# Tuning a minibinder against a RidA family protein

The starting design is a 94-residue minibinder that lays its third strand alongside a strand of its target, a RidA family protein. Every structure and outcome here is a computer prediction, with nothing measured at the bench.

Target sequence: MYTAQIPIDENGDVVAGGIEAQTRQTLDNLKHTLECANVGMDSVLQVMIYVTDRDYLKTVNQVYAEYFEAPYPNRAALVIAGLAREEMLVELVVYAAVP

Starting binder: SIYHIFFPLEKGAPPYAMDEDGSLDEDLAKLPKLPPFNAEDDLERAREIAEENGFEVLSVQRADAVIDNNRGGESPFPPLFEGPVVEVVARRAQ

A model of the two together, with the target as the first chain:
Amino acid sequence: MYTAQIPIDENGDVVAGGIEAQTRQTLDNLKHTLECANVGMDSVLQVMIYVTDRDYLKTVNQVYAEYFEAPYPNRAALVIAGLAREEMLVELVVYAAVP
Amino acid sequence: SIYHIFFPLEKGAPPYAMDEDGSLDEDLAKLPKLPPFNAEDDLERAREIAEENGFEVLSVQRADAVIDNNRGGESPFPPLFEGPVVEVVARRAQ
Repeated sequence: MYTAQIPIDENGDVVAGGIEAQTRQTLDNLKHTLECANVGMDSVLQVMIYVTDRDYLKTVNQVYAEYFEAPYPNRAALVIAGLAREEMLVELVVYAAVP
Repeated sequence: SIYHIFFPLEKGAPPYAMDEDGSLDEDLAKLPKLPPFNAEDDLERAREIAEENGFEVLSVQRADAVIDNNRGGESPFPPLFEGPVVEVVARRAQ
């Protein structure tokens, strides 16, 4: 299972509160998507982390650590020029095992 | 499967490729390196290399990458790779 997760609320709006809030919302959206597929966060195999600024990685890593336990998924972080919306600071592309 | 293929901009560095379960693919490590030419052509050249080697390219972009392990999360060691790349997201054409 492949899913791209972005920092939007239930209305489709990018959440306020900077990188911490956006990372938390993106990971909450991931958790919800996995629950709809009848799996948990322990089904995640790989996380690709896209941020628009290298300075965001510390905060992203701190929030990310709240959502995973060992054995951890493989991951890579990429600092890129921009995301689909100007307000977006982070995006996750996630691969999960589903039955 | 969807692959993330990283072509380092550093001269002489081989590409890294990860399949959707985060495994490094040894066959993809044999892909040609980016030539040591101007950065304006790097996106097109990375796309061409992937296409010539049997991939359908989904996206191509520049990034600064931090690849910190293949699996298992935390590592006491430095990242597997850190530096500027062209990322090609692709799937096998057949």

Binder residues D64 and V66 pair backbone to backbone with target V79 and A77. Binder F6, A63, A65 and E87 gather around target L78, while H4 rests against target M48 and hydrogen bonds to target Y95. Salt bridges join binder D68 to target R75 and binder E82 to target R54.

Each candidate is made from the best design so far, the incumbent, and compared with it. Residues belong to the binder unless labelled as the target's.

## 1. D64E

D64E leaves predicted binding essentially unchanged. The longer glutamate keeps the same backbone hydrogen bond and packing with target V79 and finds no new partner. The starting design remains the incumbent.

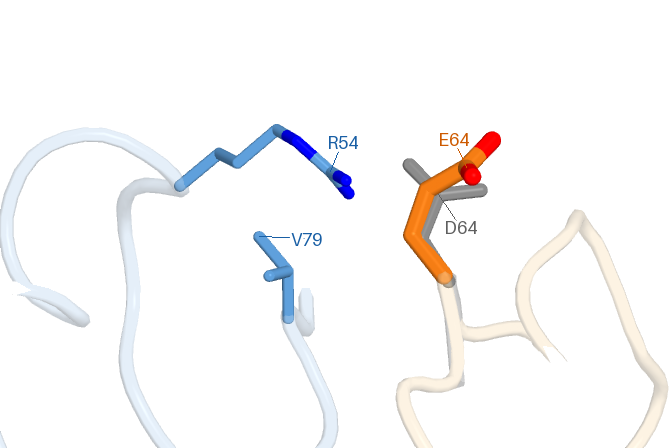
D64E beside target R54 and V79, with the old side chain gray, the new one orange and target residues blue. Each close-up shows one of several predicted models, with close polar atoms joined by dashes; some don't hold up in repeat predictions, and the text doesn't count them.

## 2. H4I + D19L + R62F + A63F

With H4I + D19L + R62F + A63F, predicted binding is far weaker. Previously, H4 bonded to target Y95, D19 to target Q46, and positions 62 and 63 lay along target residues 78 to 80. Lost polar contacts or crowding by two new rings could be responsible, but the candidate cannot be placed reliably on the target, so the cause stays open.

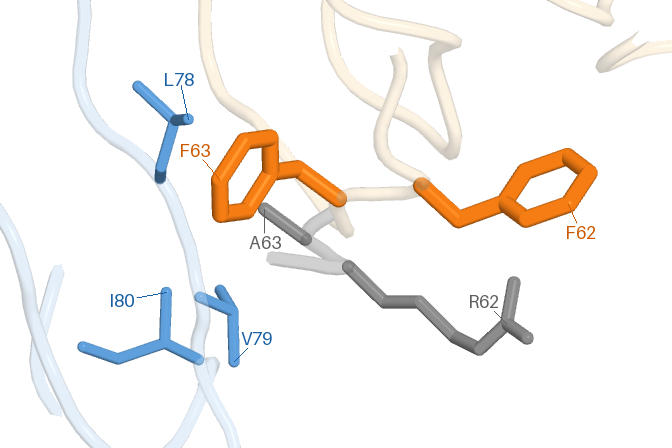
A63F and R62F with target L78, V79 and I80.

## 3. N69D

N69D makes no appreciable difference to predicted binding. This loop residue only grazes target N74 and R75, and as aspartate it grazes just the former. The backbone bond from G72 to target Y72 disappears at no evident cost.

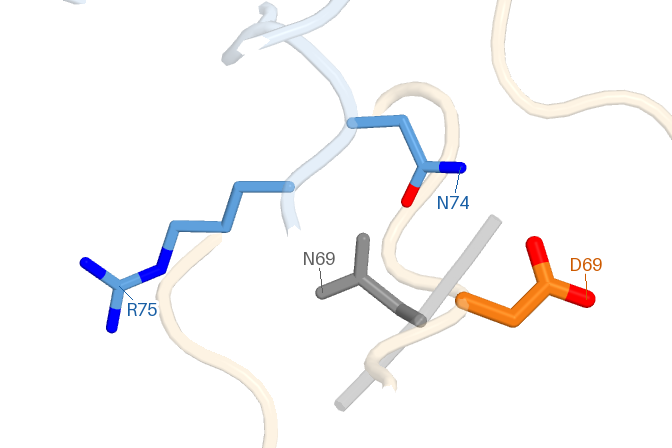
N69D with target N74 and R75.

## 4. H4F + P8V

H4F + P8V reduces predicted binding. On the first strand, phenylalanine still meets target M48 and adds target Q46, but loses histidine's packing and hydrogen bond with target Y95. Q61 also leaves target I80. Position 8 has no stable contact either way, making H4F the likelier cause, though the pair does not prove it.

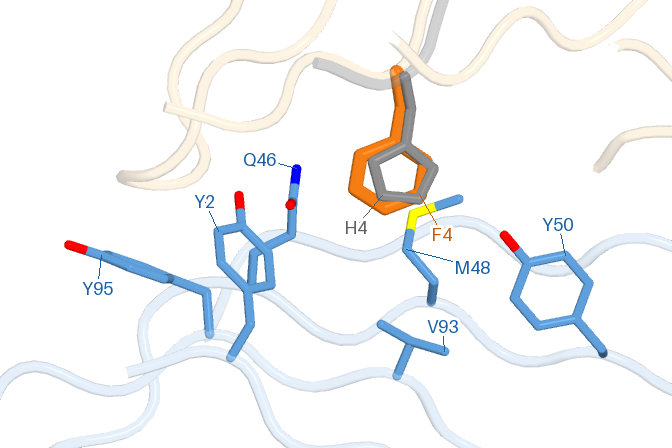
H4F among target Y2, Q46, M48, Y50, V93 and Y95.

## 5. D19S + A65G + N70L + G72R

After D19S + A65G + N70L + G72R, predicted binding is about the same. Backbone hydrogen bonds to target Q46, N74 and Y72 vanish, and glycine only skims target L78. Meanwhile H4 gains a bond to target Y50 and M18 settles against target R75, perhaps offsetting the losses. The incumbent stays.

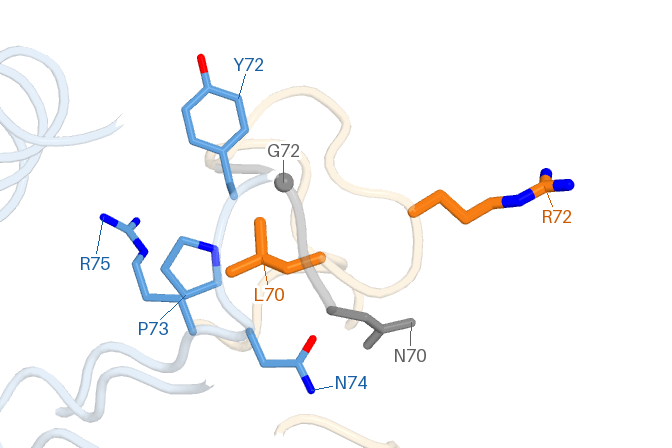
N70L and G72R near target Y72, P73, N74 and R75, with the old binder laid onto the new pose.

## 6. Q61F + R71M + E82Q + E87L

Under Q61F + R71M + E82Q + E87L, the modelled interface deteriorates sharply. The original residues contact target I80, N74, R54 and Y50, respectively. Glutamine cannot keep E82's salt bridge, nor leucine E87's side-chain hydrogen bond, but no dependable bound arrangement emerges to show which change matters.

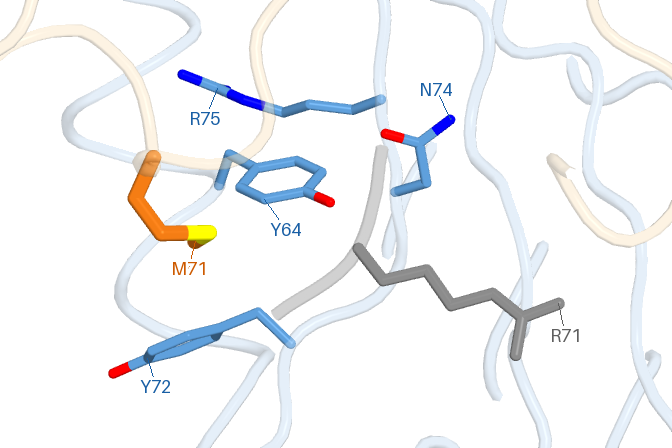
R71M near target Y64, Y72, N74 and R75, with the candidate laid onto the earlier design's pose.

## 7. M18L + A50V + D64E + G73S

M18L + A50V + D64E + G73S improves predicted binding, and all four changes enter the new incumbent. E64 now forms a salt bridge with target R54. L18 and S73 touch the target only lightly, and V50, in the helix, has no lasting contact. Elsewhere, H4 bonds to target Y50 and I67 meets target A76, while F6 and G22 let go of target M48 and N74. The bridge is a tempting explanation, but D64E alone was neutral, so any benefit seems to depend on its companions.

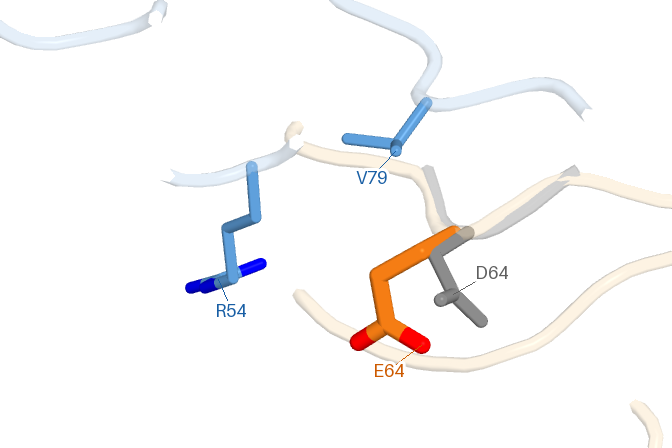
D64E with target R54 and V79.

## 8. H4Y

Predicted binding is weaker with H4Y. Tyrosine stays against target M48 but loses the hydrogen bonds to target Y50 and Y95, and I2 slips off that same Y95. Histidine's compact ring, with two nitrogens able to hydrogen bond, probably suits this site better than either larger aromatic tried.

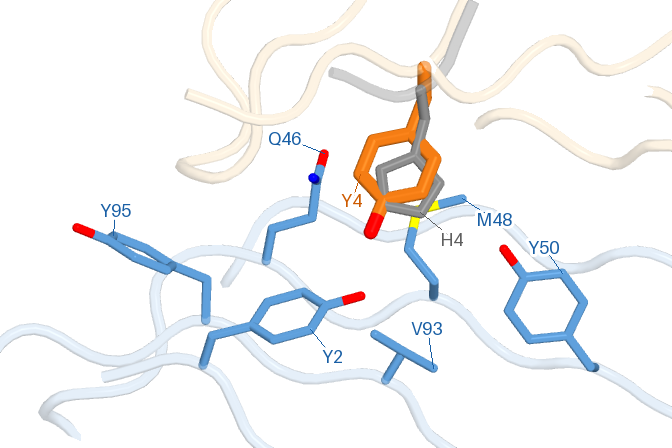
H4Y among target Y2, Q46, M48, Y50, V93 and Y95.

## 9. D19E

The modelled interface improves with D19E, which is carried forward. This second-strand residue keeps its charge and its backbone hydrogen bond to target Q46, while D21 loses its packing against target L45. These contacts do not explain the gain.

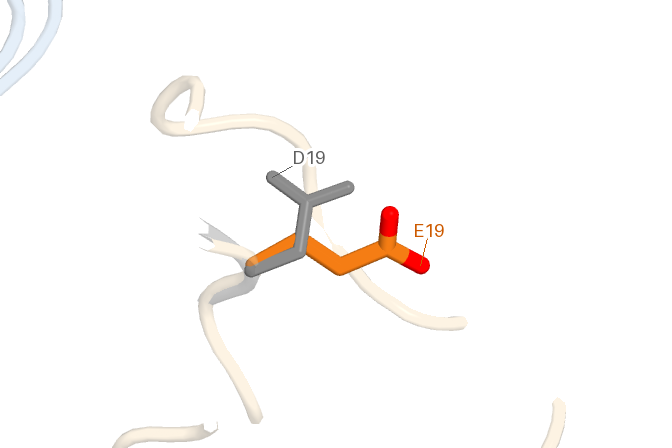
D19E, with no target residue near enough to draw.

## 10. L80D

L80D leaves predicted binding about level and is not kept. Neither leucine nor aspartate at this fourth-strand position engages the target consistently, which may be why such different chemistry is tolerated.

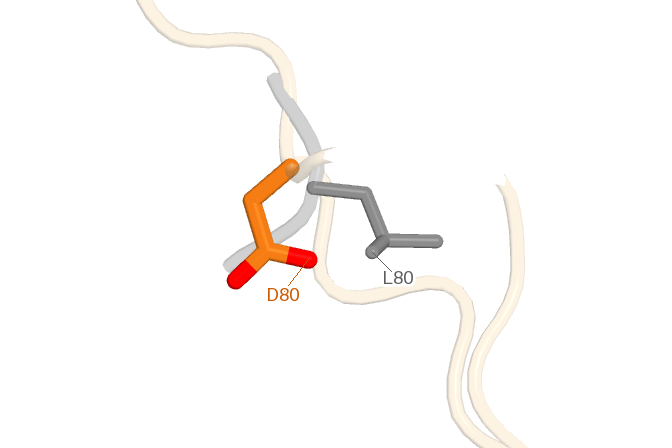
L80D, with no target residue in drawing range.

## 11. L18W + E19L + E20L + V66F

With L18W + E19L + E20L + V66F, predicted binding is reduced. F66 keeps the backbone pairing with target A77 and adds packing against target L57 and V79. However, positions 18 and 19 disengage, residue 20 trades target Y95 for target Q46 and N74, and E82 loses its salt bridge. Disruption around the second strand may outweigh the added hydrophobic contact.

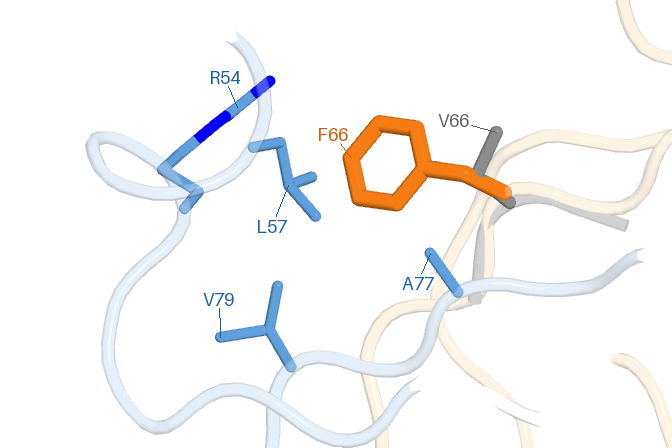
V66F with target R54, L57, A77 and V79.

## 12. D42V

Predicted binding holds steady with D42V, so the incumbent stands. This helix position has no persistent target contact before or after. D68 stops packing against target R75, apparently without consequence.

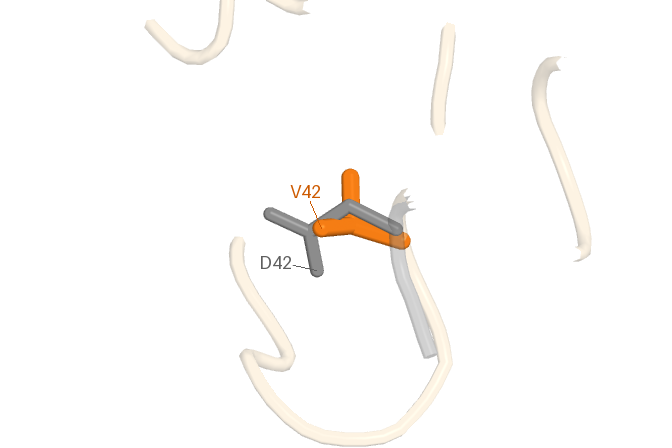
D42V, with no target residue close enough to show.

## 13. E20R

E20R weakens predicted binding. Arginine retains the loop's contact with target Y95 and also reaches target Q46, while E19's backbone bond moves from that Q46 to target N74. The reversed charge or the local rearrangement may be the cost, and extra packing by F6 and L18 does not make up for it.

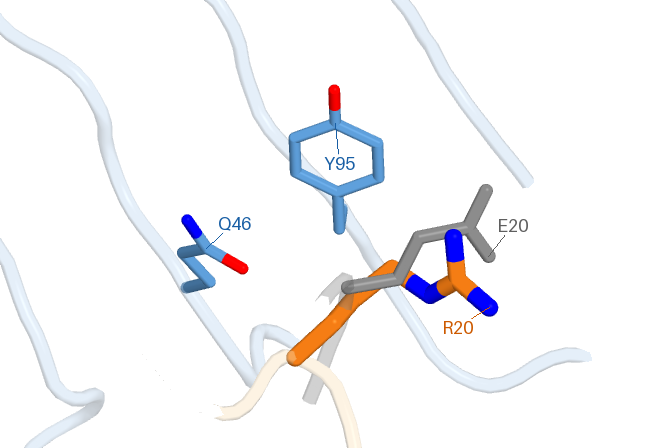
E20R with target Q46 and Y95.

## 14. L18A + A63V

L18A + A63V greatly reduces predicted binding. Position 18 stays marginal, while valine contacts target I80 as well as target L78. Q61 loses target I80, I2 loses target Y2, and H4 loses its bond to target Y50. A branched side chain may wedge the surfaces apart, although its effect cannot be separated from L18A.

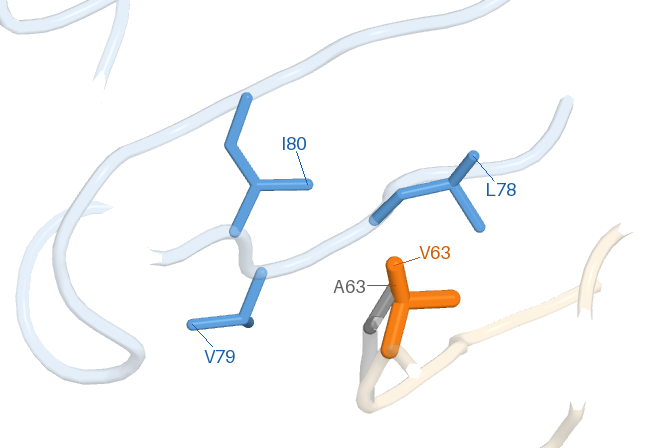
A63V with target L78, V79 and I80.

## 15. K11E + P78N

K11E + P78N makes predicted binding much stronger, and this candidate becomes the incumbent. Neither loop position holds a target contact, before or after. Elsewhere, F6 regains target M48, G22 bonds again to target N74 and A65 sits against target L78, while E82's salt bridge is lost. Altered loop shape or overall charge might help the binder seat itself, but the contacts offer no direct explanation.

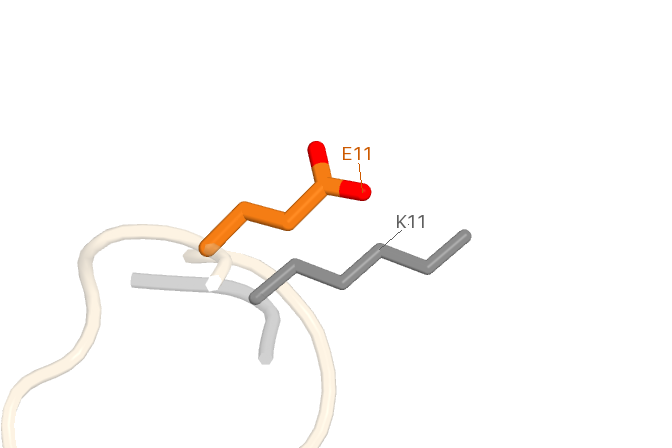
K11E, with no target residue near enough to appear.

## 16. Y16K + E64D + D68Q + E74K

With Y16K + E64D + D68Q + E74K, the modelled interface deteriorates severely. The shorter D64 loses the salt bridge to target R54, and neutral Q68 replaces the bridge to target R75 with a hydrogen bond. H4's bond to target Y50 also goes. Both lysines make little or no contact. Losing the bridges while adding positive charge plausibly suits these arginines poorly, though no single change is isolated.

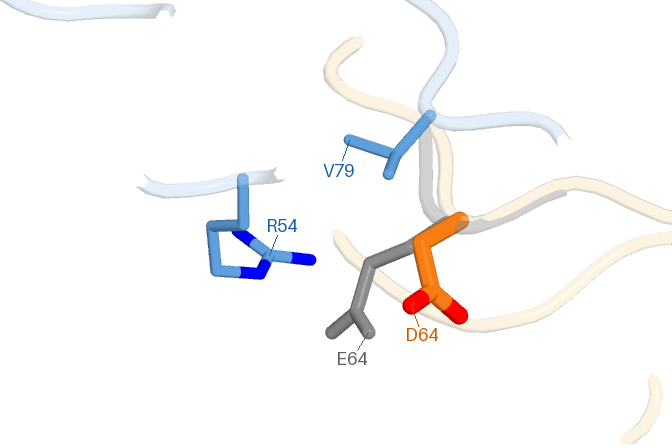
E64D with target R54 and V79.

## 17. A65I

Predicted binding is much weaker with A65I. Isoleucine lies against target L78 just as alanine does, but G22 and D68 lose their backbone bonds to target N74, even as E82's salt bridge returns. The extra bulk probably keeps the paired strands from seating closely.

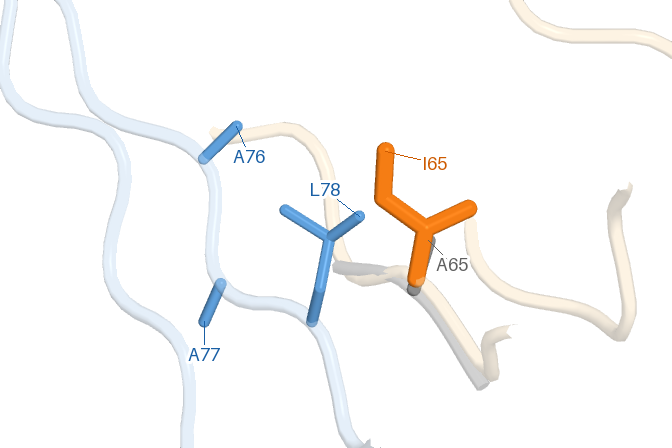
A65I with target A76, A77 and L78.

## What this target wants from a binder

The best design overall is candidate 15, carrying K11E + M18L + D19E + A50V + D64E + G73S + P78N. Its predicted binding is far stronger than the starting design's, and its interface is modelled with confidence.

Final binder: SIYHIFFPLEEGAPPYALEEDGSLDEDLAKLPKLPPFNAEDDLERAREIVEENGFEVLSVQRAEAVIDNNRGSESPFNPLFEGPVVEVVARRAQ

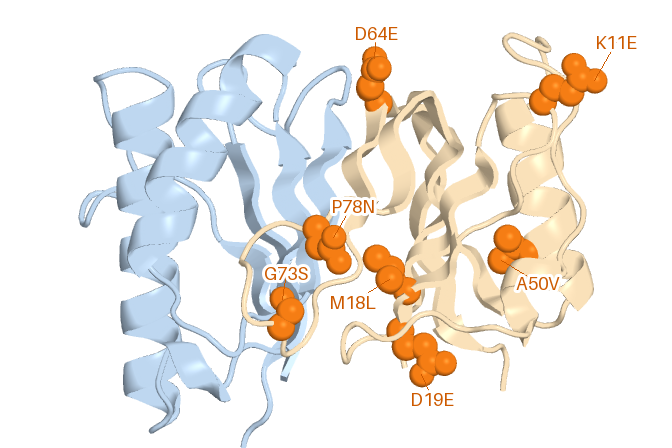
The whole final complex, with the target pale blue, the binder pale orange and side chains that differ from the start as orange spheres.

The predictions favor a strand whose positions 64, 66 and 68 pair with the backbone of target V79, A77 and R75. Small side chains suit the positions facing target L78: alanine at 65 clearly beats isoleucine, and the same preference seems likely at 63. Acidic E64 and D68 complement target R54 and R75, whereas E82's bridge appears dispensable.

Beside that strand, the predictions favor histidine at 4, bonding to target Y50 and Y95, and glutamate at 19 and 20. The final model also uses hydrophobic I2 against target Y2 and Y95, F6 against target M48 and L78, and F77 against target N61, Y64, A65 and R75, while E87 bonds to target Y50. None of those four is tested alone.

The changes to avoid, on these predictions, are larger rings at 4, arginine at 20, branched bulk facing target L78 and, probably, losing the salt bridges at 64 and 68 together. Loops outside the contact surface deserve attention too, since changing positions 11 and 78 together brings a large predicted gain.